The starting design was a 77-residue minibinder against a transferase from Bacteroidota. Structures and outcomes here were all computed, and no binding was measured.

Target sequence, possibly a single domain: MKIGYGEIGIFDKQKSRSIWQVSGNVVFKGACNIGHGSKISVGDDGTLIFGDNFTITAETSLICYRKIEFGANCVLSWEILMMDTDLHTIKNSQGEVINYPKPIHVGDNVWIGCRSTILKGSTVSSGSIVAAGSLITKPLEGTKAIFGGSPVRILKENVRWQV

Starting design: MSLEERELTFREQFVLAGRIARELQRPLILSNKSDGPDRYTFEVEGVKATKVKPKGTRIIGREFVEYALLAYRRAQQ

Predicted complex (target, then binder):
Amino acid sequence: MKIGYGEIGIFDKQKSRSIWQVSGNVVFKGACNIGHGSKISVGDDGTLIFGDNFTITAETSLICYRKIEFGANCVLSWEILMMDTDLHTIKNSQGEVINYPKPIHVGDNVWIGCRSTILKGSTVSSGSIVAAGSLITKPLEGTKAIFGGSPVRILKENVRWQV
Amino acid sequence: MSLEERELTFREQFVLAGRIARELQRPLILSNKSDGPDRYTFEVEGVKATKVKPKGTRIIGREFVEYALLAYRRAQQ
Repeated sequence: MKIGYGEIGIFDKQKSRSIWQVSGNVVFKGACNIGHGSKISVGDDGTLIFGDNFTITAETSLICYRKIEFGANCVLSWEILMMDTDLHTIKNSQGEVINYPKPIHVGDNVWIGCRSTILKGSTVSSGSIVAAGSLITKPLEGTKAIFGGSPVRILKENVRWQV
Repeated sequence: MSLEERELTFREQFVLAGRIARELQRPLILSNKSDGPDRYTFEVEGVKATKVKPKGTRIIGREFVEYALLAYRRAQQ
């Protein structure tokens, strides 16, 4: 069994390619540990904010064209996708863009389980846990709760977690 | 071995950036302006210092510390 900070023994680290493609802003508020195979893409107008004591274990993609913000003490597991944009524009019959990027906000002390997807306009409140494999597409109402299921809902309230 | 004085892995670059932000006790902002590929600006409290790096080089190394400290010193004036 392989055990290490920011490492999970199910990835071949030699072939776990990381990507840094940043044109906008990346803000560091304190300690930041982003594991192997992670991919960070920030567009010209994007701002990506890491709160203090931030961790991604491995293989997570952040695509930021507007704003993705993490509070303090957040832990992301692995194979997570977060994107605040659809990448391509969609126009209605009047020629109007209908799918602008929307910010993603993650509060303090949030744990996001592996293979979760968090899309534009989502909010994950402080103290929450996002269960593995969750799809978050809008603000989650509630704090200190476990969110999961399809569609996503509160699975348990009044929880706390620690690393 | 100092993380600031050798070629850094992807993970180590973030560790170094976070360590600097904690030492400054202020958010460290890294930006990459579109008019200058591989041009990076470090900012603390609105005071900026810009560094141009050759294409393909790591953005965080020993010079990163110097630029972050320069930005911090400017913010204190």

The binder's first helix lay across the target, setting Phe14 among target Trp20, Phe28, Cys32, Ile34 and Phe50, and Phe10 against target Ser18, Ile34 and Ser38. Further along, binder Ala17 and Ala21 covered target Phe28. The binder's first strand ran alongside, with Leu28, Leu30 and Asn32 making backbone hydrogen bonds to target Phe28, Val26 and Gly24, respectively.

## Step 1

The first helix took three mutations: phenylalanine 14 to isoleucine, alanine 17 to glutamate and glycine 18 to alanine. Computed binding fell far below that of the start, and no reliable complex emerged. Shrinking binder Phe14, placing a charge beside target Phe28 or crowding the gap at binder Gly18 could each have contributed.

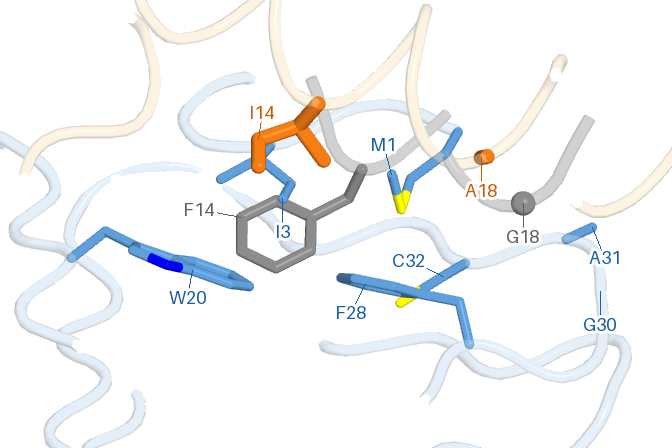
Phenylalanine 14 to isoleucine and glycine 18 to alanine, with old side chains gray, new ones orange and target residues, including Trp20, Phe28 and Cys32, blue. Only one of the repeated predictions is pictured each time, with dashes for its possible hydrogen bonds; the text goes by what most predictions agree on, which may be fewer bonds.

## Step 2

Phenylalanine 14 to isoleucine was combined with isoleucine 29 to valine and asparagine 32 to aspartate in the first strand. This variant was expected to be a weaker binder than the start. Binder Ile14 stayed in the hydrophobic patch but no longer reached target Phe50. Binder Val29 kept its neighbors, while Asp32 lost the backbone bond to target Gly24. Either loss may have mattered.

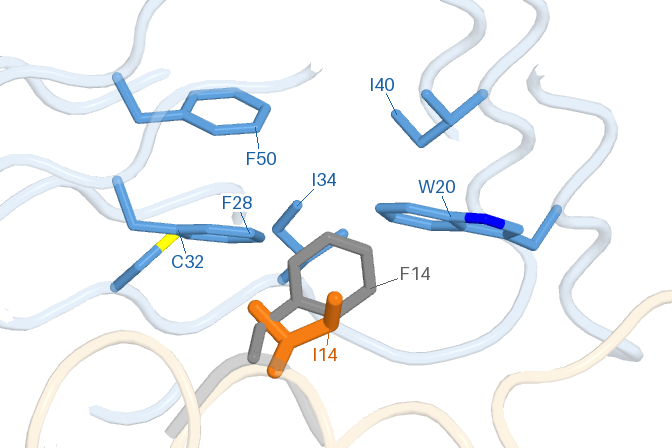
Phenylalanine 14 to isoleucine, with target Trp20, Phe28, Ile34 and Phe50.

## Step 3

Phenylalanine 10 to arginine, phenylalanine 14 to glutamate and alanine 21 to serine were together predicted to be very damaging to the starting design. The binder could not be placed with confidence. Both phenylalanines had rested on largely nonpolar target surface, where burying charges would probably be costly.

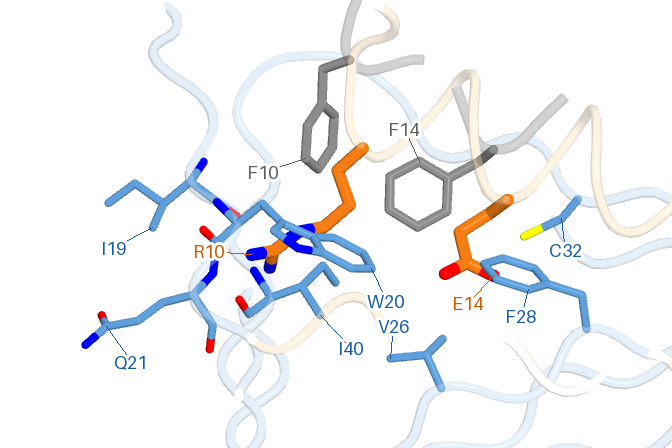
Phenylalanine 14 to glutamate and phenylalanine 10 to arginine, overlaid on the earlier pose with target Trp20 and Phe28.

## Step 4

This step paired phenylalanine 10 to tyrosine with alanine 21 to isoleucine. Relative to the start, the predicted effect was strongly negative, with no dependable pose. Binder Ala21 had sat against target Phe28 and Lys29, perhaps too closely to admit a branched side chain. The added hydroxyl near target Ile34 may also have fitted poorly.

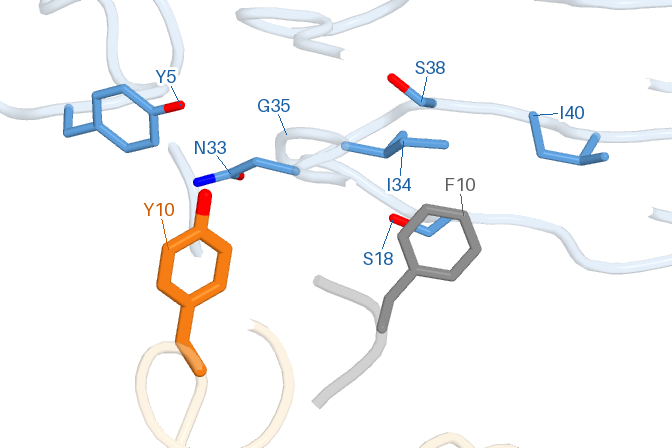
Phenylalanine 10 to tyrosine, overlaid on the earlier pose with target Ser18, Ile34 and Ser38.

## Step 5

With phenylalanine 10 to isoleucine, valine 15 to phenylalanine and glycine 18 to valine, computed binding went down sharply, leaving the start as the current lead. Binder Val15 had made a backbone bond to target Cys32, and Gly18 had grazed target Gly30 and Ala31. Extra bulk there might have held the helix away, though no trustworthy structure showed this.

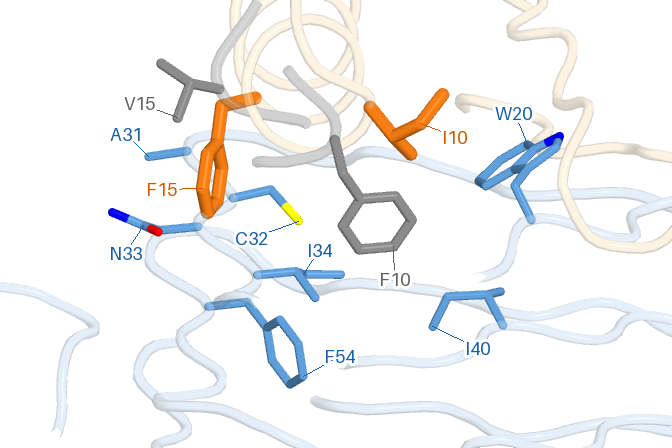
Phenylalanine 10 to isoleucine and valine 15 to phenylalanine, overlaid on the earlier pose with target Trp20, Cys32 and Ile34.

## Step 6

The mutations were alanine 17 to leucine, alanine 21 to serine and, in the third strand, valine 52 to threonine. The set was predicted to be advantageous, and all three entered the current lead.

Binder Ser21 kept the contact with target Phe28 and added hydrogen bonds to the backbone of target Phe28 and Gly30, as a small hydroxyl-bearing side chain can in a tight space. Binder Leu17 reached target Trp20 as well as Phe28, while Thr52 made no lasting contact. Binder Gln13 also gained a hydrogen bond to target Trp20. No single mutation could be credited.

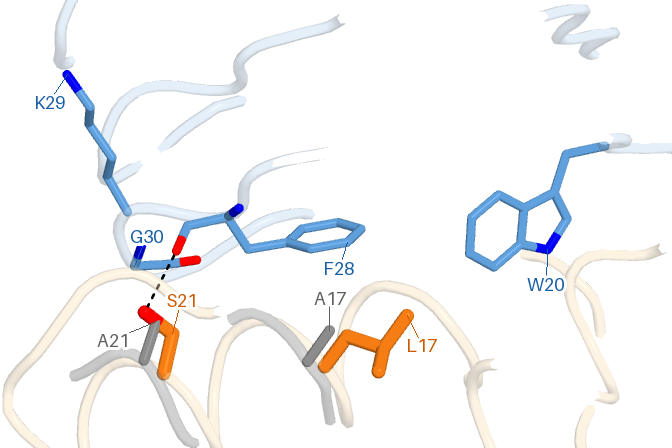
Alanine 21 to serine and alanine 17 to leucine, with target Trp20, Phe28, Lys29 and Gly30.

## Step 7

Phenylalanine 14 to isoleucine came with leucine 28 to alanine. The result was expected to be a much weaker binder than the current lead, and its placement was uncertain. Isoleucine probably filled the patch around target Trp20 and Phe28 less fully. Binder Leu28 had bonded to target Phe28 through its backbone, so any harm from alanine may have been indirect.

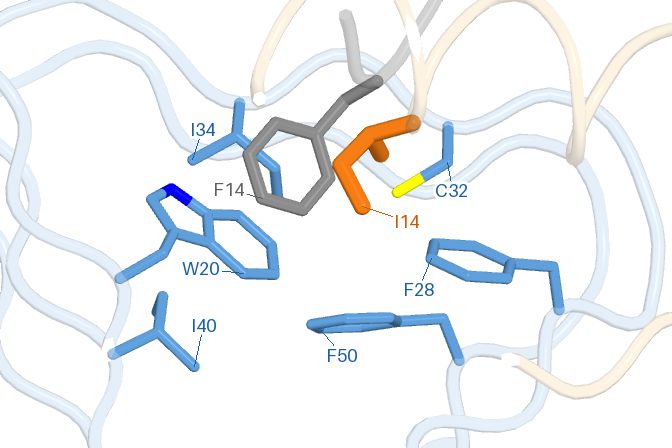
Phenylalanine 14 to isoleucine, with target Trp20, Phe28, Ile34 and Ile40.

## Step 8

Serine 21 to glutamine and, in the second helix, glycine 61 to leucine had a strongly negative predicted effect. No convincing complex was found. Glutamine may have been too long to reproduce serine's bonds to the target backbone, and leucine may have obstructed the backbone bond from binder Gly61 to target Trp20.

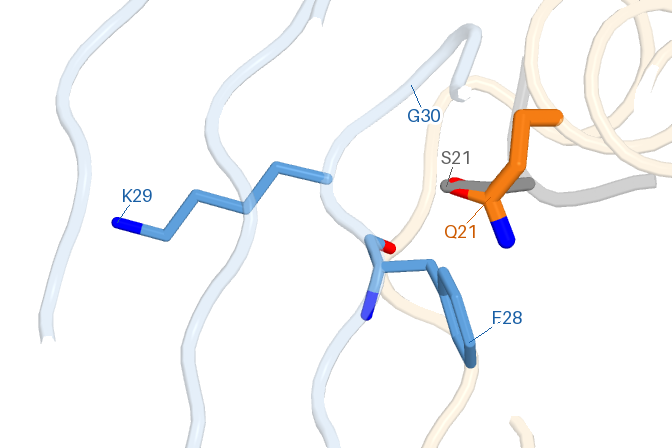
Serine 21 to glutamine, with target Phe28, Lys29 and Gly30.

## Step 9

Glutamate 4 to leucine, near the N-terminus, accompanied threonine 50 to serine in the third strand. Computed binding went up, and both were carried forward. Neither position touched the target steadily before or after. Among small changes elsewhere, binder Leu30 traded target Phe28 for Trp20 and Val22, but the contacts did not clearly explain the gain.

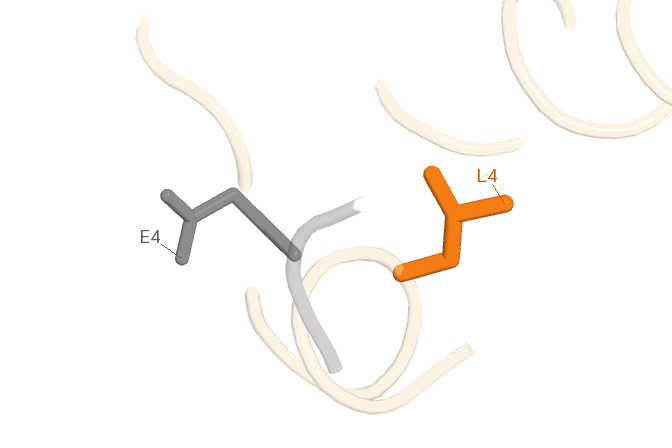
Glutamate 4 to leucine, with the old binder overlaid on the new pose and no target residue near enough to draw.

## Step 10

Next came phenylalanine 10 to alanine, proline 27 to lysine and phenylalanine 64 to glutamine. They were predicted to be highly damaging, leaving the pose unresolved. Binder Phe10 and Phe64 had both leaned on target Trp20, so lost hydrophobic cover was a plausible cause. Binder Lys27, in the loop before the first strand, might also have been repelled by target Lys29.

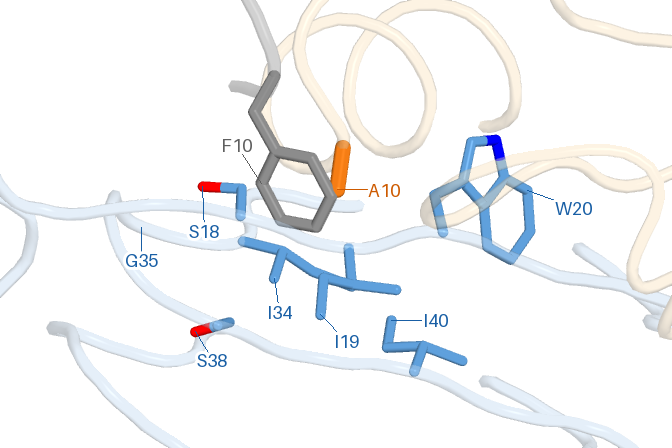
Phenylalanine 10 to alanine, overlaid on the earlier pose with target Ser18, Trp20, Ile34 and Ser38.

## Step 11

Serine 21 to glutamate, serine 34 to glutamine and arginine 58 to alanine sent computed binding far below the current lead's, with no reliable pose. Binder Ser34 and Arg58 had made little or no contact. That pointed tentatively to position 21, where glutamate is bulkier than serine and cannot ordinarily donate a side-chain hydrogen bond.

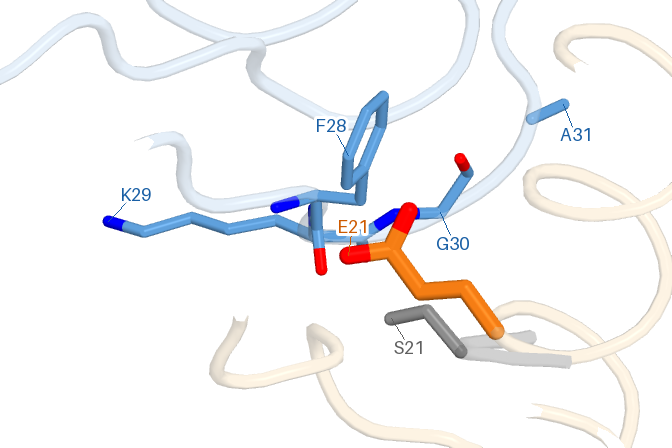
Serine 21 to glutamate, overlaid on the earlier pose with target Phe28, Lys29 and Gly30.

## Step 12

For phenylalanine 10 to arginine with proline 27 to glutamate, the predicted effect was large and negative. The variant found no well-defined position on the target. Binder Pro27 had only brushed the surface, whereas Phe10 had covered target Trp20 and Ile34, making the charge at position 10 the likelier problem.

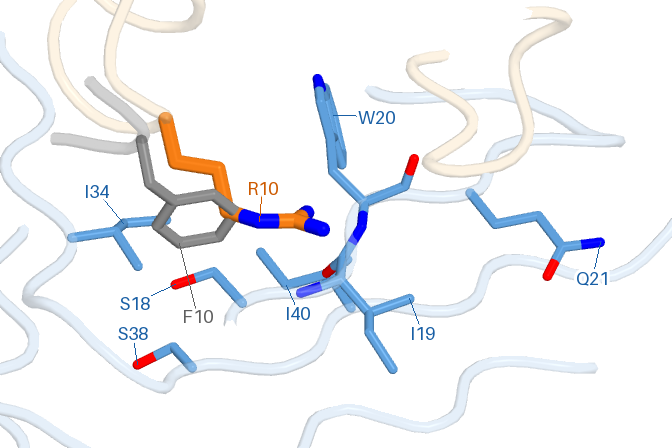
Phenylalanine 10 to arginine, overlaid on the earlier pose with target Ser18, Trp20 and Ile34.

## Step 13

This step joined phenylalanine 10 to lysine with the loop mutation arginine 58 to histidine. The variant was expected to be a far weaker binder, and its interface could not be trusted. Binder Arg58 had been peripheral, so the loss more probably came from replacing the ring beside target Trp20 and Ile34 with a flexible, charged chain.

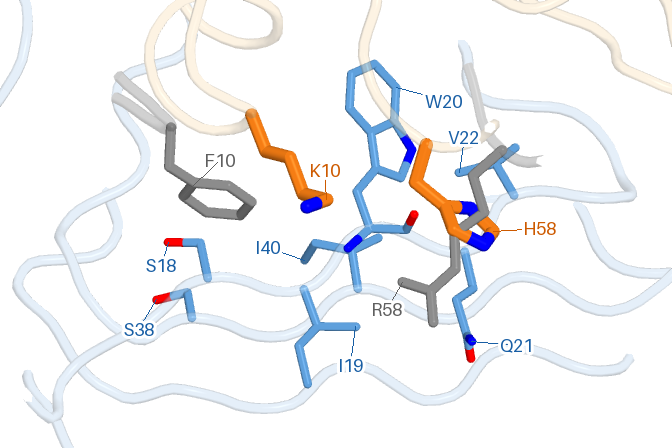
Phenylalanine 10 to lysine and arginine 58 to histidine, with target Ile19, Trp20 and Gln21.

## Step 14

Arginine 11 to glutamine, phenylalanine 14 to leucine and arginine 22 to glutamate all lay in the first helix. Computed binding dropped steeply, and no credible pose remained. Binder Arg11 had hydrogen-bonded to target Gly6 and Asn33, and Arg22 had formed a salt bridge with target Asp52, which glutamate would tend to repel. Those changes could not be separated from the loss of the binder's Phe14 ring.

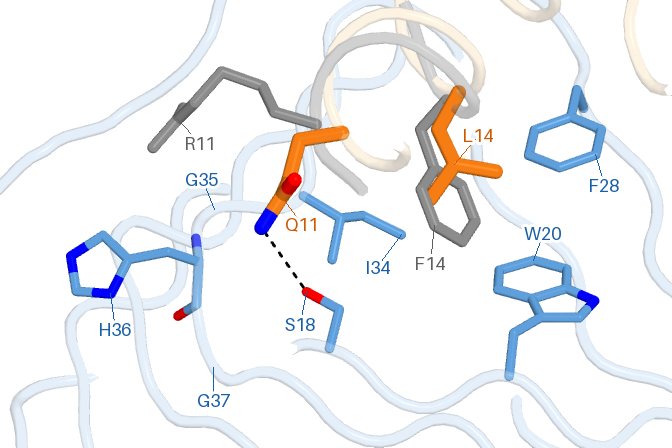
Phenylalanine 14 to leucine and arginine 11 to glutamine, with target Trp20, Phe28 and Ile34.

## Step 15

Leucine 30 to glutamine and serine 34 to asparagine, both in the first strand, were predicted to be very damaging as a pair. Binder Gln30 kept the backbone bond to target Val26 and still touched Val22, but stopped packing against target Trp20 and Val26. Binder Phe10 and Gln13 also let go of target Trp20, while Asn34 remained out of steady contact. A polar side chain at position 30 seemed to loosen this hydrophobic cluster.

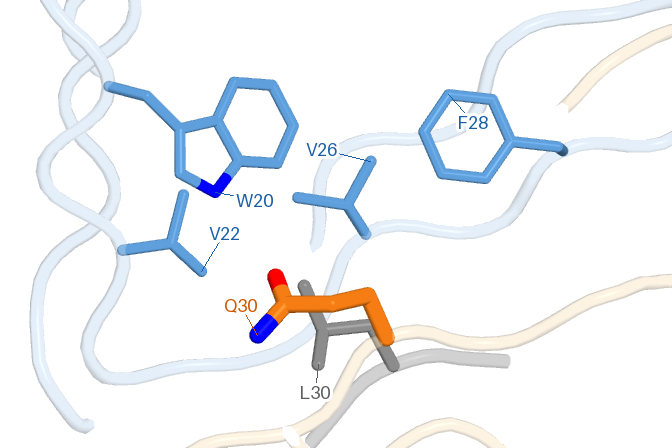
Leucine 30 to glutamine, with target Trp20, Val22, Val26 and Phe28.

## Step 16

The mutations were phenylalanine 14 to glutamate, leucine 17 to alanine and proline 27 to glutamate. Their predicted effect was strongly negative. In a shifted pose, binder Glu27 formed a salt bridge with target Lys29, and Ala17 still met target Phe28. Binder Glu14, however, lost target Cys32 and Ile40 and left a carboxylate against target Trp20, Phe28 and Ile34, probably at a high cost in desolvation.

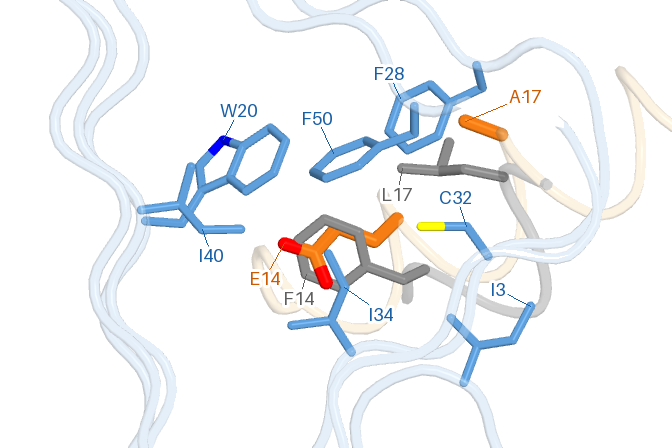
Phenylalanine 14 to glutamate and leucine 17 to alanine, with target Trp20, Phe28 and Ile34.

## Step 17

Leucine 17 to alanine and proline 27 to glutamate were tried with the loop mutation proline 37 to arginine. This design was expected to be a much stronger binder and became the current lead.

Where proline had hardly made contact, binder Glu27 lay against target Val27 and paired with the positive charge of target Lys29. Binder Ala17 stayed on target Phe28, and Arg37 had no steady partner. The pose shifted: binder Phe10 left target Ser18, Ile34 and Ser38 for Val22, and binder Arg11 reached target Trp20 and the backbone of Ile34. The contrast with step 16 suggested that keeping Phe14 mattered greatly, although position 37 differed too.

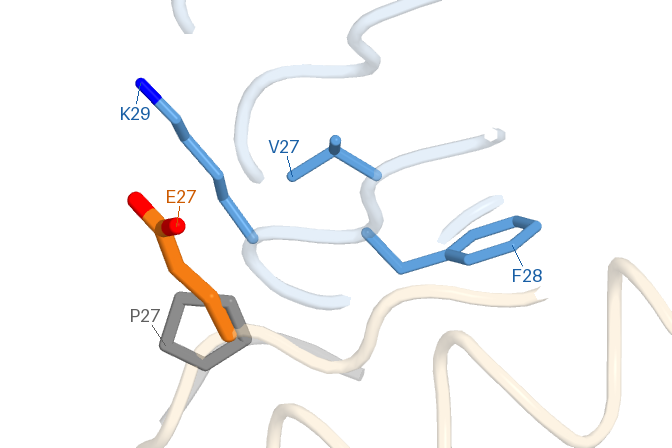
Proline 27 to glutamate, with target Val27, Phe28 and Lys29.

## Step 18

Valine 15 to isoleucine, arginine 22 to alanine and aspartate 38 to serine were predicted to be tolerated, with about the same binding, and were not kept. Binder positions 15 and 22 had only skimmed the target in this pose, and 38 had no steady contact, so there was probably little to lose. Binder Ile15 remained marginal, while Ala22 settled against target Gly30.

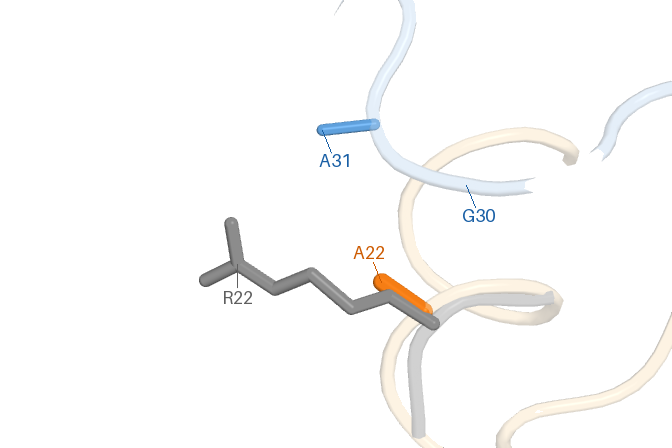
Arginine 22 to alanine, with target Gly30 and Ala31.

## Step 19

Asparagine 32 to aspartate was combined with aspartate 38 to phenylalanine and tyrosine 40 to histidine in the second strand. Computed binding went down greatly, with no dependable complex. Binder Asn32 had made a backbone bond to target Val22, which a new charge might have disturbed. The other two positions lay outside the interface but could have affected the binder's fold.

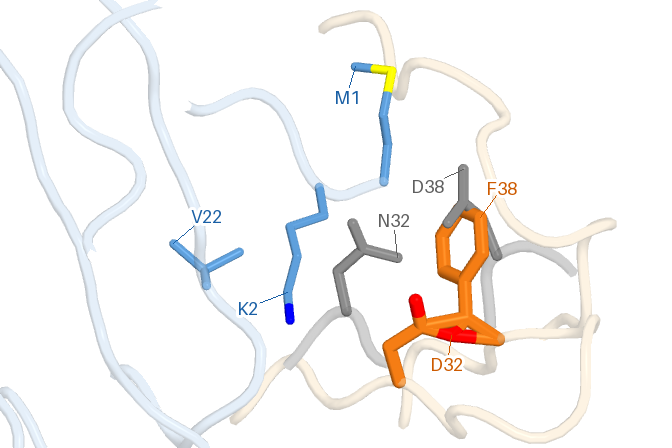
Asparagine 32 to aspartate and aspartate 38 to phenylalanine, overlaid on the earlier pose with target Met1, Lys2 and Val22.

## The best design and its lessons

The best design overall came from step 17: MSLLERELTFREQFVLAGRISRELQRELILSNKSDGRDRYTFEVEGVKASKTKPKGTRIIGREFVEYALLAYRRAQQ

It differed from the start by Leu4, Ser21, Glu27, Arg37, Ser50 and Thr52, with position 17 back at alanine. Its interface was modelled with confidence, and it was expected to be a far stronger binder than the start.

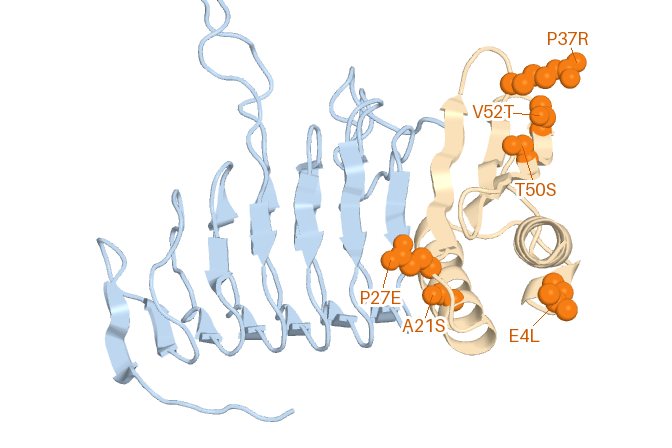
The whole final complex, with the target pale blue, the binder pale orange and side chains that differ from the start as orange spheres.

The predictions favored aromatic rings on the binder's first helix: Phe14 in the broad hydrophobic patch around target Trp20, Phe28, Ile34 and Phe50, and Phe10 on target Trp20 and Val22. Every variant replacing either had lower computed binding, though each carried other mutations. Beside the helix, they favored a strand bonded to the target backbone through binder Leu28, Leu30 and Asn32, with a nonpolar side chain at 30.

Around that core, the favored design had a small hydrogen-bonding serine at 21 and a glutamate at 27 facing target Lys29. Binder Arg11 bonded to the target backbone, and Lys33 paired with target Asp44. The predictions argued against charged or smaller side chains at binder positions 10 and 14, bulky ones at 21, glutamine at 30 and, more tentatively, aspartate at 32 or anything larger than glycine at 18.